Fitting a minibinder to an arginine-rich site on an HxlR family regulator

A surface crowded with arginines poses a mixed chemical problem. Each arginine ends in a positive group that can pair with a carboxylate, yet it also offers a hydrocarbon stem and a flat face for nonpolar contact. This site, on an HxlR family transcriptional regulator from Geodermatophilaceae, combined such arginines with a phenylalanine, small polar side chains and a proline-containing loop.

The target sequence, possibly a single domain of the protein, was: MRVADLPGRPCSLAAALQLVGERWALLAVREVALGNHRFSDIARGTGAPRDRLSARLTALVAAGVLERRPYATAPPRSGYHLTAAGRDLVPVLQALLLWGERWAADRPAVRLHHETAGHGDHPVDGTWTCRTCGEPLAGARPTLTPAGRTLLGLPPEEDPR

The starting minibinder, 91 residues long, was: GGSAMLQITLKITPEERANLRRYLEEEGNRGELEFYFNENIFVYGEIEVDGDVIDVTFEVLSNDEDREITEEEVEAVREEARRVLRDILSQ

Here is the predicted structure of the unmutated complex.
């Protein structure tokens, strides 16, 4: 996906939404992440109309988020699996789930849990932290890259401080 | 929105019924079947077993929402669907 071809402000979020922003796209990824690899199982888990789901799964494969793998040979049958790019969406799904628990759902049907040394099994209560410094991302701001300055018609930046 | 429907009815033997149930890994009288016809067309079928007869209703699904499925494509899918079913029944 070329950022230059996106409408509006050039950004990687807009590029991501071109791939996963259509209705049903992230829900299909969720089902595959839960281990539902067959079309019929994904359809049941998403509730999506089958023609819409077929188009969405094809688009996700073309985008490199999912891949098809054979699961039967006589006769041949294939299912959907996460690529590396698709696996990197799992934390995004988890963040959306936590956001939805707080702001969108009146009663969550599902809670995320994890087990850690020293704390055992417990509900997830997460925040985003920077891998470089370990601090929360609060106060993070976007800055223009050289490519972004070019796309906006801005002069090259002098030596960055 | 590109979709079309087709239906296939087959009379089957007790051995063929057993083969079908083993393939589906499901209970006795309902099942689902899915396969790729080509890069542009995916096929989803619902199977009903009634004694020595199976009825399969197939949805023929275009991977491009803006393209309609042609009559020639439906006919080709029908032939492939019969072949797929016969393969399953003969396992």
């Amino acid at each position: 996906m070329r950022v230059a071809d996106l409408p509006g402000r050039p950004c990687s979020l807009a590029a991501a939404l071109q791939l996963v922003g259509e209705r049903w796209a992230l829900l299909a990824v969720r089902e595959v992440a839960l281990g539902n690899h067959r079309f019929s199982d994904i359809a049941r888990g998403t509730g999506a109309p089958r023609d819409r789901l077929s188009a969405r799964l094809t688009a996700l494969v073309a985008a490199g988020v999912l891949e098809r793998r054979p699961y039967a040979t006589a006769p041949p049958r294939s299912g959907y699996h996460l690529t590396a790019a698709g696996r990197d969406l799992v934390p995004v799904l988890q963040a959306l789930l936590l956001w939805g628990e707080r702001w969108a759902a009146d009663r969550p049907a599902v809670r995320l849990h994890h087990e850690t040394a020293g704390h055992g099994d417990h509900p997830v209560d997460g925040t985003w932290t920077c891998r470089t410094c370990g601090e929360p991302l609060a106060g993070a701001r976007p800055t223009l890259t050289p490519a972004g300055r070019t796309l906006l018609g801005l002069p090259p930046e002098e030596d960055p401080r | 929105g590109g979709s079309a429907m087709l239906q296939i009815t087959l009379k089957i033997t007790p051995e063929e019924r057993a083969n079908l149930r083993r393939y589906l890994e499901e209970e006795g009288n309902r099942g689902e079947l899915e396969f790729y016809f080509n890069e542009n067309i995916f096929v989803y079928g619902e199977i009903e077993v009634d004694g020595d007869v199976i009825d399969v209703t197939f949805e023929v699904l275009s991977n491009d929402e803006d393209r309609e499925i042609t009559e020639e494509e439906v006919e080709a899918v029908r032939e492939e669907a019969r072949r797929v079913l016969r393969d399953i029944l003969s396992q």

Every structure here was predicted, and every outcome was inferred from those predictions rather than measured.

In the starting model, the binder met the target mainly through its strands. On strand 2, its E32, E34 and Y36 reached target R44, F39 and Y80, respectively. Strands 3 and 4 covered target F39 and R50, while the binder's helices approached target P75. Each mutant was compared with the reference, meaning the best design up to that point, initially the starting design.

The first mutant carried F35→E and ranked far lower. Binder F35, on strand 2, had made no consistent contact with the target, yet with glutamate there the complex could not be modelled reliably. Lost contacts therefore did not explain the result. A charge in place of the ring may have disturbed the binder's own packing.

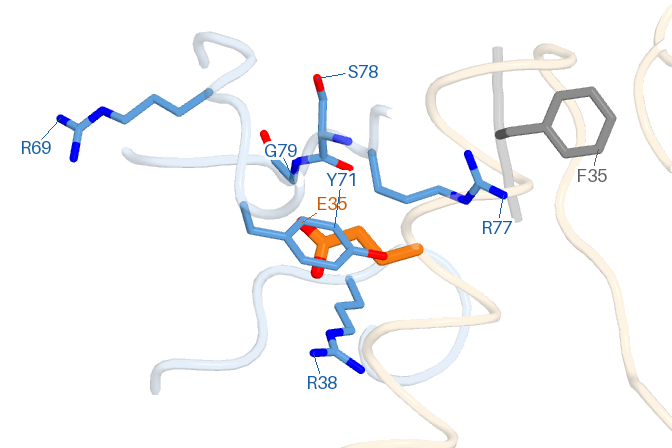
F35→E laid onto the earlier design's pose, with the old side chain gray, the new one orange, and target residues including R38, Y71 and R77 blue. In every panel, a dashed line is a polar contact in that particular model; the text counts only contacts that most of the models share.

Q91→N left the ranking essentially unchanged. The binder's terminal glutamine had only grazed target A74, and the shorter asparagine found no regular partner. So marginal a contact apparently mattered little, and the starting design remained the reference.

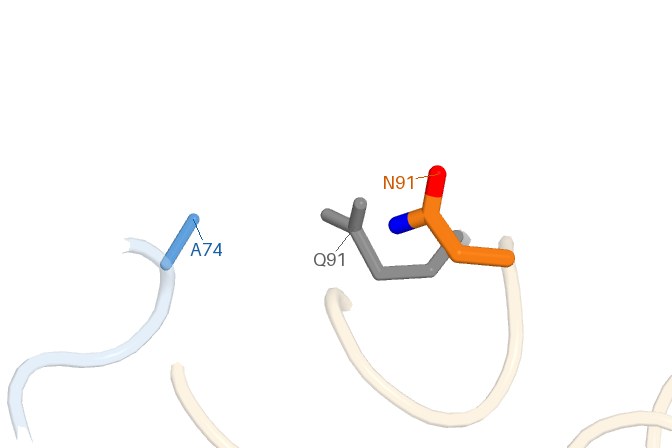
Q91→N beside target A74.

With Y23→F, in binder helix 1, the modelled interface improved. The tyrosine had rested on target P75 and hydrogen-bonded to target R77, whereas phenylalanine, which lacks the hydroxyl, lay against R77. Binder F35 now met target P75, and binder Y36 formed a backbone hydrogen bond with target P76. In exchange, binder I88 left P75 and binder N63 lost its hydrogen bonds to target S54 and T58. A closer fit between strand 2 and the proline loop plausibly outweighed those losses. This mutant became the reference.

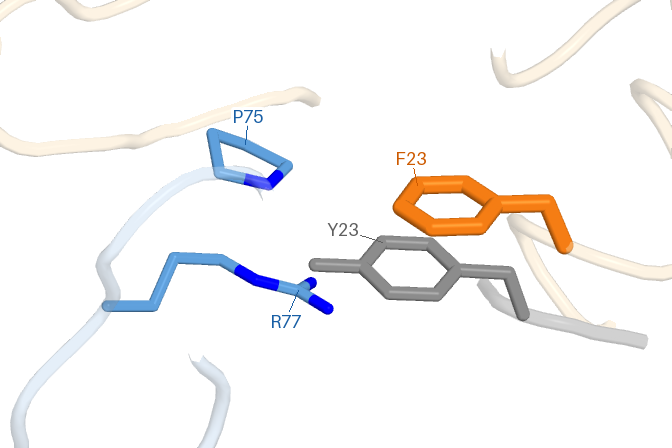
Y23→F with target P75 and R77.

The pair G1→K/E34→S was predicted to be severely damaging. Binder E34 had lain against target F39 and hydrogen-bonded to the backbone of target F39 and S40, as well as to the S40 side chain. Serine kept none of this and only brushed target P76. At the binder's N terminus, a backbone hydrogen bond to target D51 dwindled to a light touch. Carboxylates are good partners for backbone NH groups, making the loss of E34 the likelier cause, although the pair could not establish that. Neither change was kept.

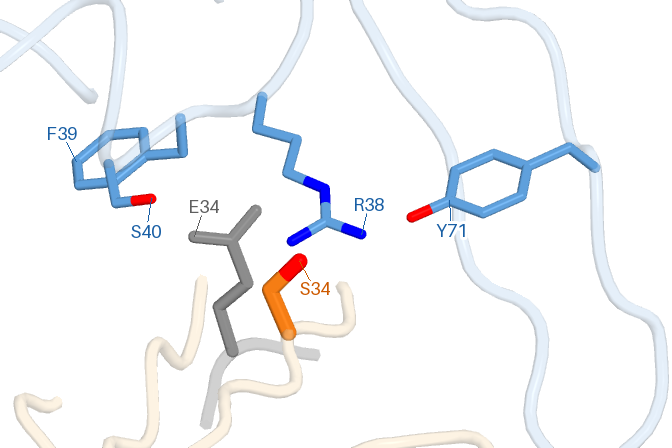
E34→S among target R38, F39, S40 and Y71.

F23→W/L61→V ranked lower than the reference. Tryptophan made only glancing contact with target A74 and R77, where phenylalanine had sat against the arginine. On binder strand 4, L61 had spanned target F39, R50, D51 and S54, but the shorter valine reached just R50 and D51. Packing thinned at both positions, so either change could have been responsible, and both were set aside.

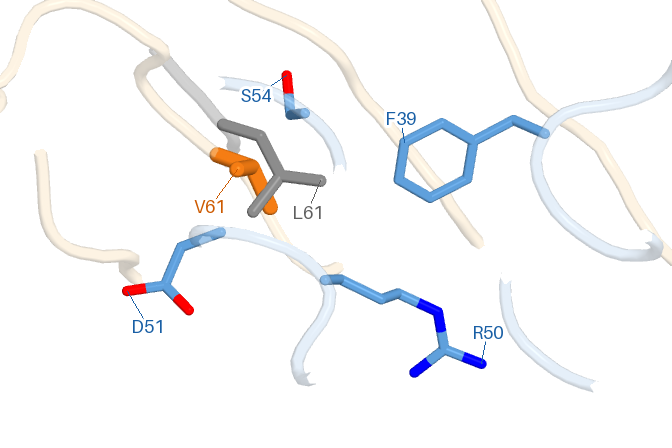
L61→V facing target F39, R50, D51 and S54.

After E59→Y, also on strand 4, the modelled interface deteriorated. The glutamate had both leaned on target R50 and formed a salt bridge with it. Tyrosine preserved the packing but could not supply the charge, and binder Y44 also lost its hydrogen bond to that arginine. New salt bridges from binder E27 to target R38 and R77 apparently did not compensate. The reference kept E59.

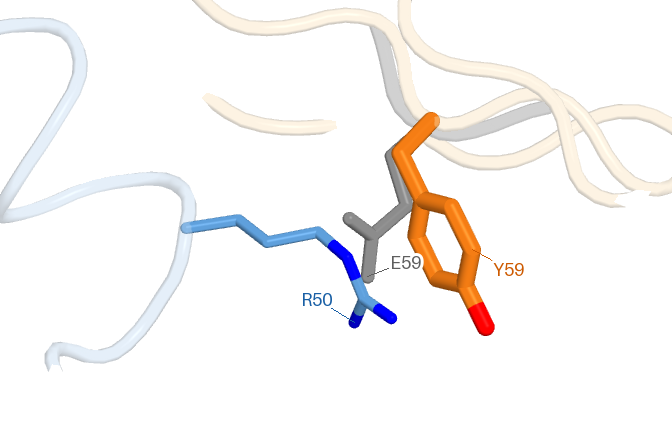
E59→Y next to target R50.

The mutant F35→W/E65→F ranked far lower and was not carried forward. In the reference, binder F35 touched target P75, while binder E65, in a loop, lay on target A55 and paired with target R52 and R56. The mutant gave no dependable arrangement of the two proteins. The larger ring may not have fitted, or the lost acid may have mattered, but these possibilities could not be separated.

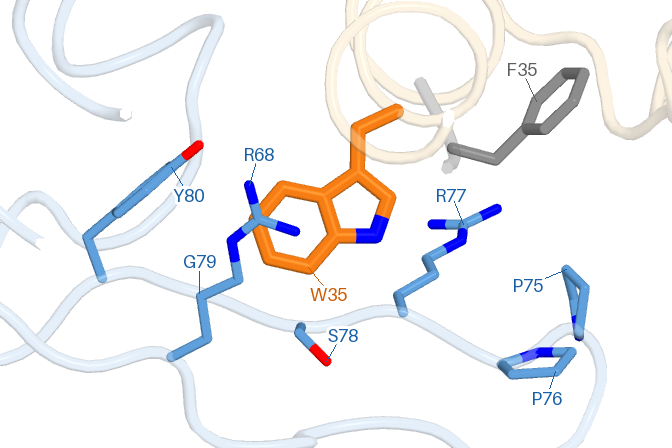
F35→W with target residues including P75, P76, R77 and Y80.

E27→L/D64→V was predicted to be advantageous and became the new reference. Neither acid, E27 in binder helix 1 or D64 in a binder loop, had held a consistent target contact. The leucine lightly touched target R38 and R77, and the valine found no partner. Elsewhere, binder Y44 settled on target S40, binder R30 came against target R44 despite their like charges, and binder E65 lost its salt bridge to target R52. These mixed shifts did not clearly explain the gain, which could be credited only to the pair.

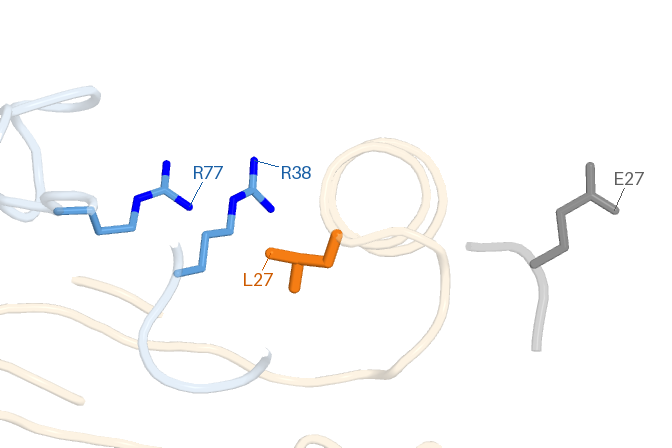
E27→L near target R38 and R77, with the old binder laid onto the new pose.

L27→Y ranked about level with this reference. Where leucine had made only light contact, tyrosine lay against target R38 and hydrogen-bonded to target Y71 and R77, although binder Y44 came away from target S40. Interface hydrogen bonds replace bonds to water, which may be why the added contacts brought no net benefit. Leucine stayed.

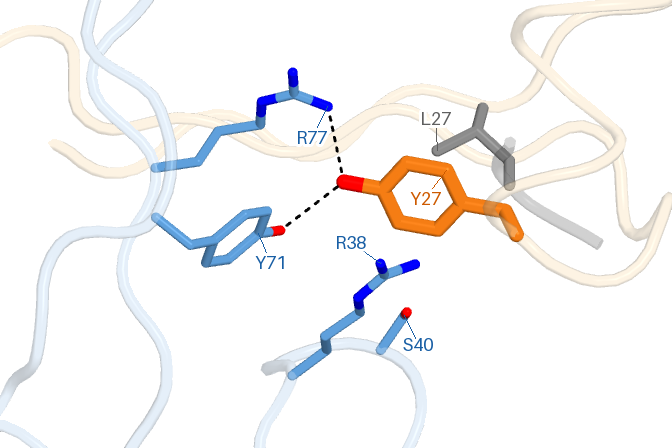
L27→Y with target R38, S40, Y71 and R77.

E25→D, in helix 1, was predicted to be tolerated. Neither acid engaged the target consistently, and the change shortened the side chain while preserving its charge. With no clear difference between the two, the reference stood.

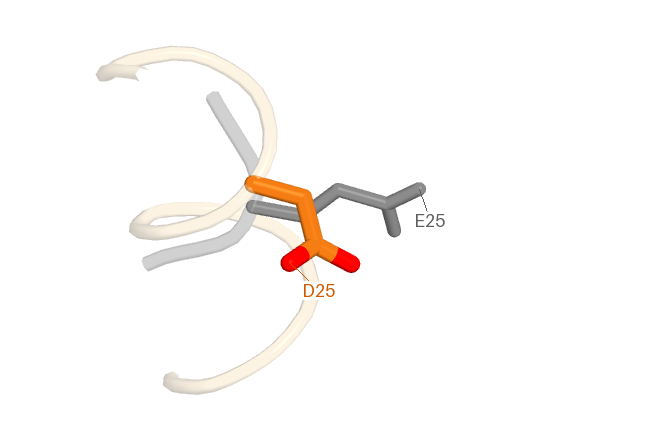
E25→D on the binder, with no target residue close enough to be drawn.

The modelled interface deteriorated sharply with E34→W. The glutamate had been hydrogen-bonded to target F39 and S40, whereas the mutant could not be placed on the target with confidence. An indole cannot accept hydrogen bonds as a carboxylate does, and its bulk may have added to the difficulty. The change was dropped.

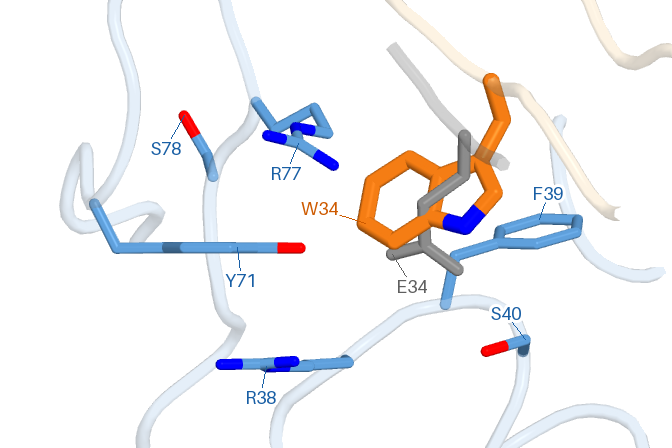
E34→W among target residues including R38, F39 and S40.

At the same position, E34→M ranked far below the reference. Methionine, flexible and close to glutamate in size, still lay against target F39, but the hydrogen bonds to the target backbone and to S40 were gone. Binder F35 and Y36 also lost their respective contacts with target P75 and P76. Together with the serine and tryptophan mutants, this suggested that position 34 needed a hydrogen-bond acceptor with enough reach, and that packing alone was insufficient. E34 was retained.

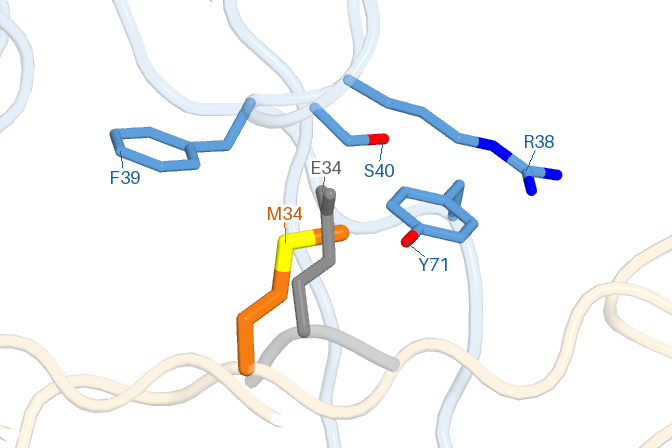
E34→M with target R38, F39, S40 and Y71.

E32→F, nearby on strand 2, was predicted to be damaging. The glutamate had rested on target S40 while forming a salt bridge with target R44. Phenylalanine kept only the S40 contact, and binder R30 no longer lay against R44. As at position 59, a ring seemed a poor substitute for an acid paired with arginine, and the reference was unchanged.

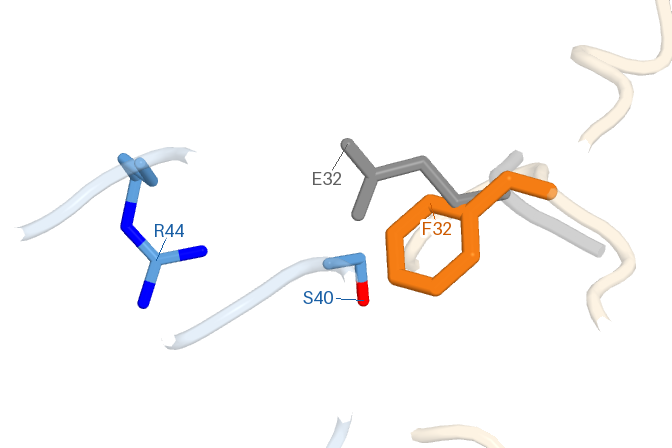
E32→F beside target S40 and R44.

The mutant E32→T ranked lower as well. Threonine only skimmed target S40 and offered target R44 no charge, and binder F35 and Y36 again lost contacts with the target's proline loop. Since a large nonpolar residue and a small polar one had both fallen short, the missing salt bridge was the simplest shared explanation. E32 stayed in place.

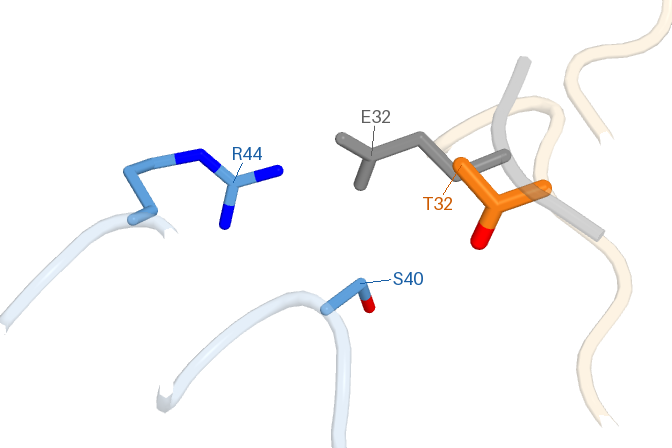
E32→T beside target S40 and R44.

F35→Y ranked higher and took over as the reference. Tyrosine lay on target P75 as phenylalanine had, while binder L33 joined it there and binder E34 gained packing against target S40. Binder Y44 lost its contact with S40, and the backbone hydrogen bond between binder Y36 and target P76 disappeared, so that bond was evidently not required for a higher rank. The new hydroxyl had no identified target partner. Its benefit may have come indirectly, through the seating of strand 2.

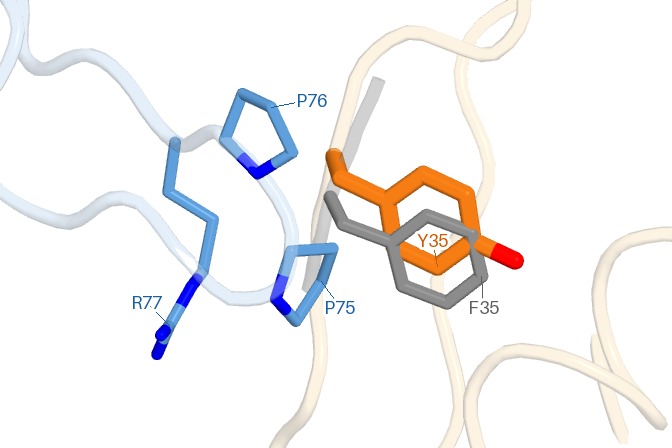
F35→Y with target P75, P76 and R77.

With L61→P/Q91→V, the modelled interface deteriorated greatly. Of the target patch that leucine had covered, F39, R50, D51 and S54, proline touched only D51. In the adjoining binder loop, N63 left target T58 and E65 lost its salt bridge to target R56. The valine at position 91 gave up a faint contact with target A74. Proline lacks a backbone NH and generally suits strands poorly, so it was the stronger suspect, though it was not tried alone. Both changes were discarded.

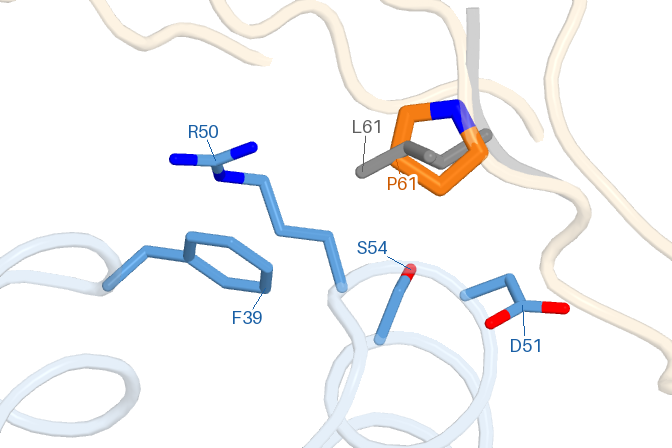
L61→P facing target F39, R50, D51 and S54.

Y36→E/L61→I was predicted to be damaging. Binder Y36 had lain against target R68 and Y80 and hydrogen-bonded to the latter, whereas glutamate made hydrogen bonds to target S78 and, through its backbone, to target P76. Isoleucine, which like valine branches next to the backbone, kept target R50 and D51 but missed F39 and S54. Either loss of packing might have accounted for the result, and new polar contacts from binder Y44 and E46 to target R50 did not rescue it. The reference held.

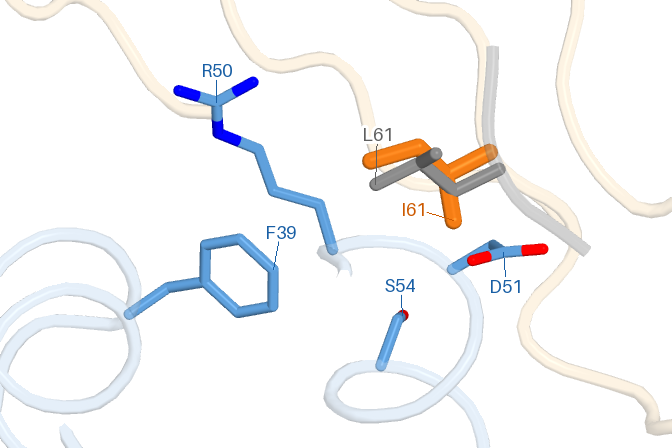
L61→I facing target F39, R50, D51 and S54.

E26→D made no appreciable difference to the ranking. The glutamate, in binder helix 1, had just reached target R38, and the shorter aspartate made no lasting contact. That peripheral touch appeared dispensable, and the change was not adopted.

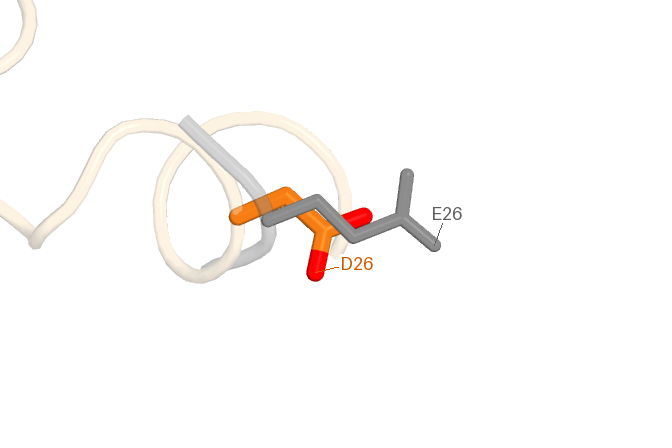
E26→D on the binder, with no target residue near enough to be drawn.

The best design overall carried Y23→F/E27→L/F35→Y/D64→V. It ranked far higher than the starting design, and its interface was predicted with confidence.

Its sequence was: GGSAMLQITLKITPEERANLRRFLEELGNRGELEYYFNENIFVYGEIEVDGDVIDVTFEVLSNVEDREITEEEVEAVREEARRVLRDILSQ

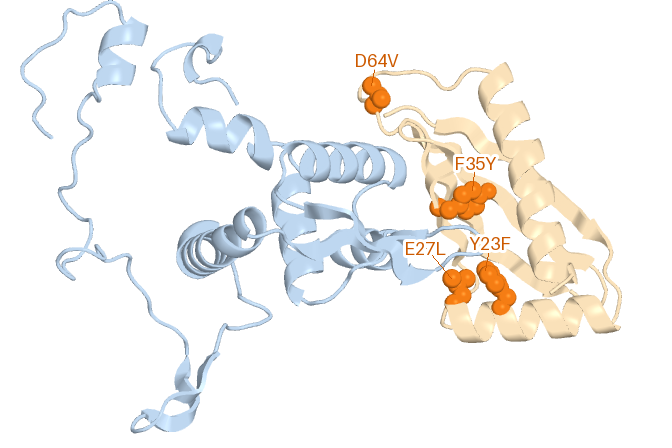
The whole final complex, with the target pale blue, the binder pale orange and the side chains that differ from the start as orange spheres.

Against this target, the predictions favored acids placed where they had specific partners. The clearest case was binder E34, hydrogen-bonded to the backbone of target F39 and S40, followed by binder E32 paired with target R44 and binder E59 paired with target R50. Negative charge in general was not enough to explain the preference, since the binder ranked higher after losing the unpaired acids at positions 27 and 64 together.

Around those polar anchors, the predictions favored well-fitted rings and nonpolar side chains: phenylalanine at binder position 23 against target R77, and tyrosine at binder position 35 against target P75. They also supported keeping binder L61 across target F39, R50, D51 and S54, and binder Y36 against target R68 and Y80, although those positions were changed only in pairs. Binder positions 25, 26 and 91 accepted conservative changes, and position 27 took leucine or tyrosine about equally well. The models argued against trading the anchoring glutamates for neutral residues, against an acid at position 35 and, less certainly, against tryptophan at 23 or 35 and proline or a β-branched side chain at 61.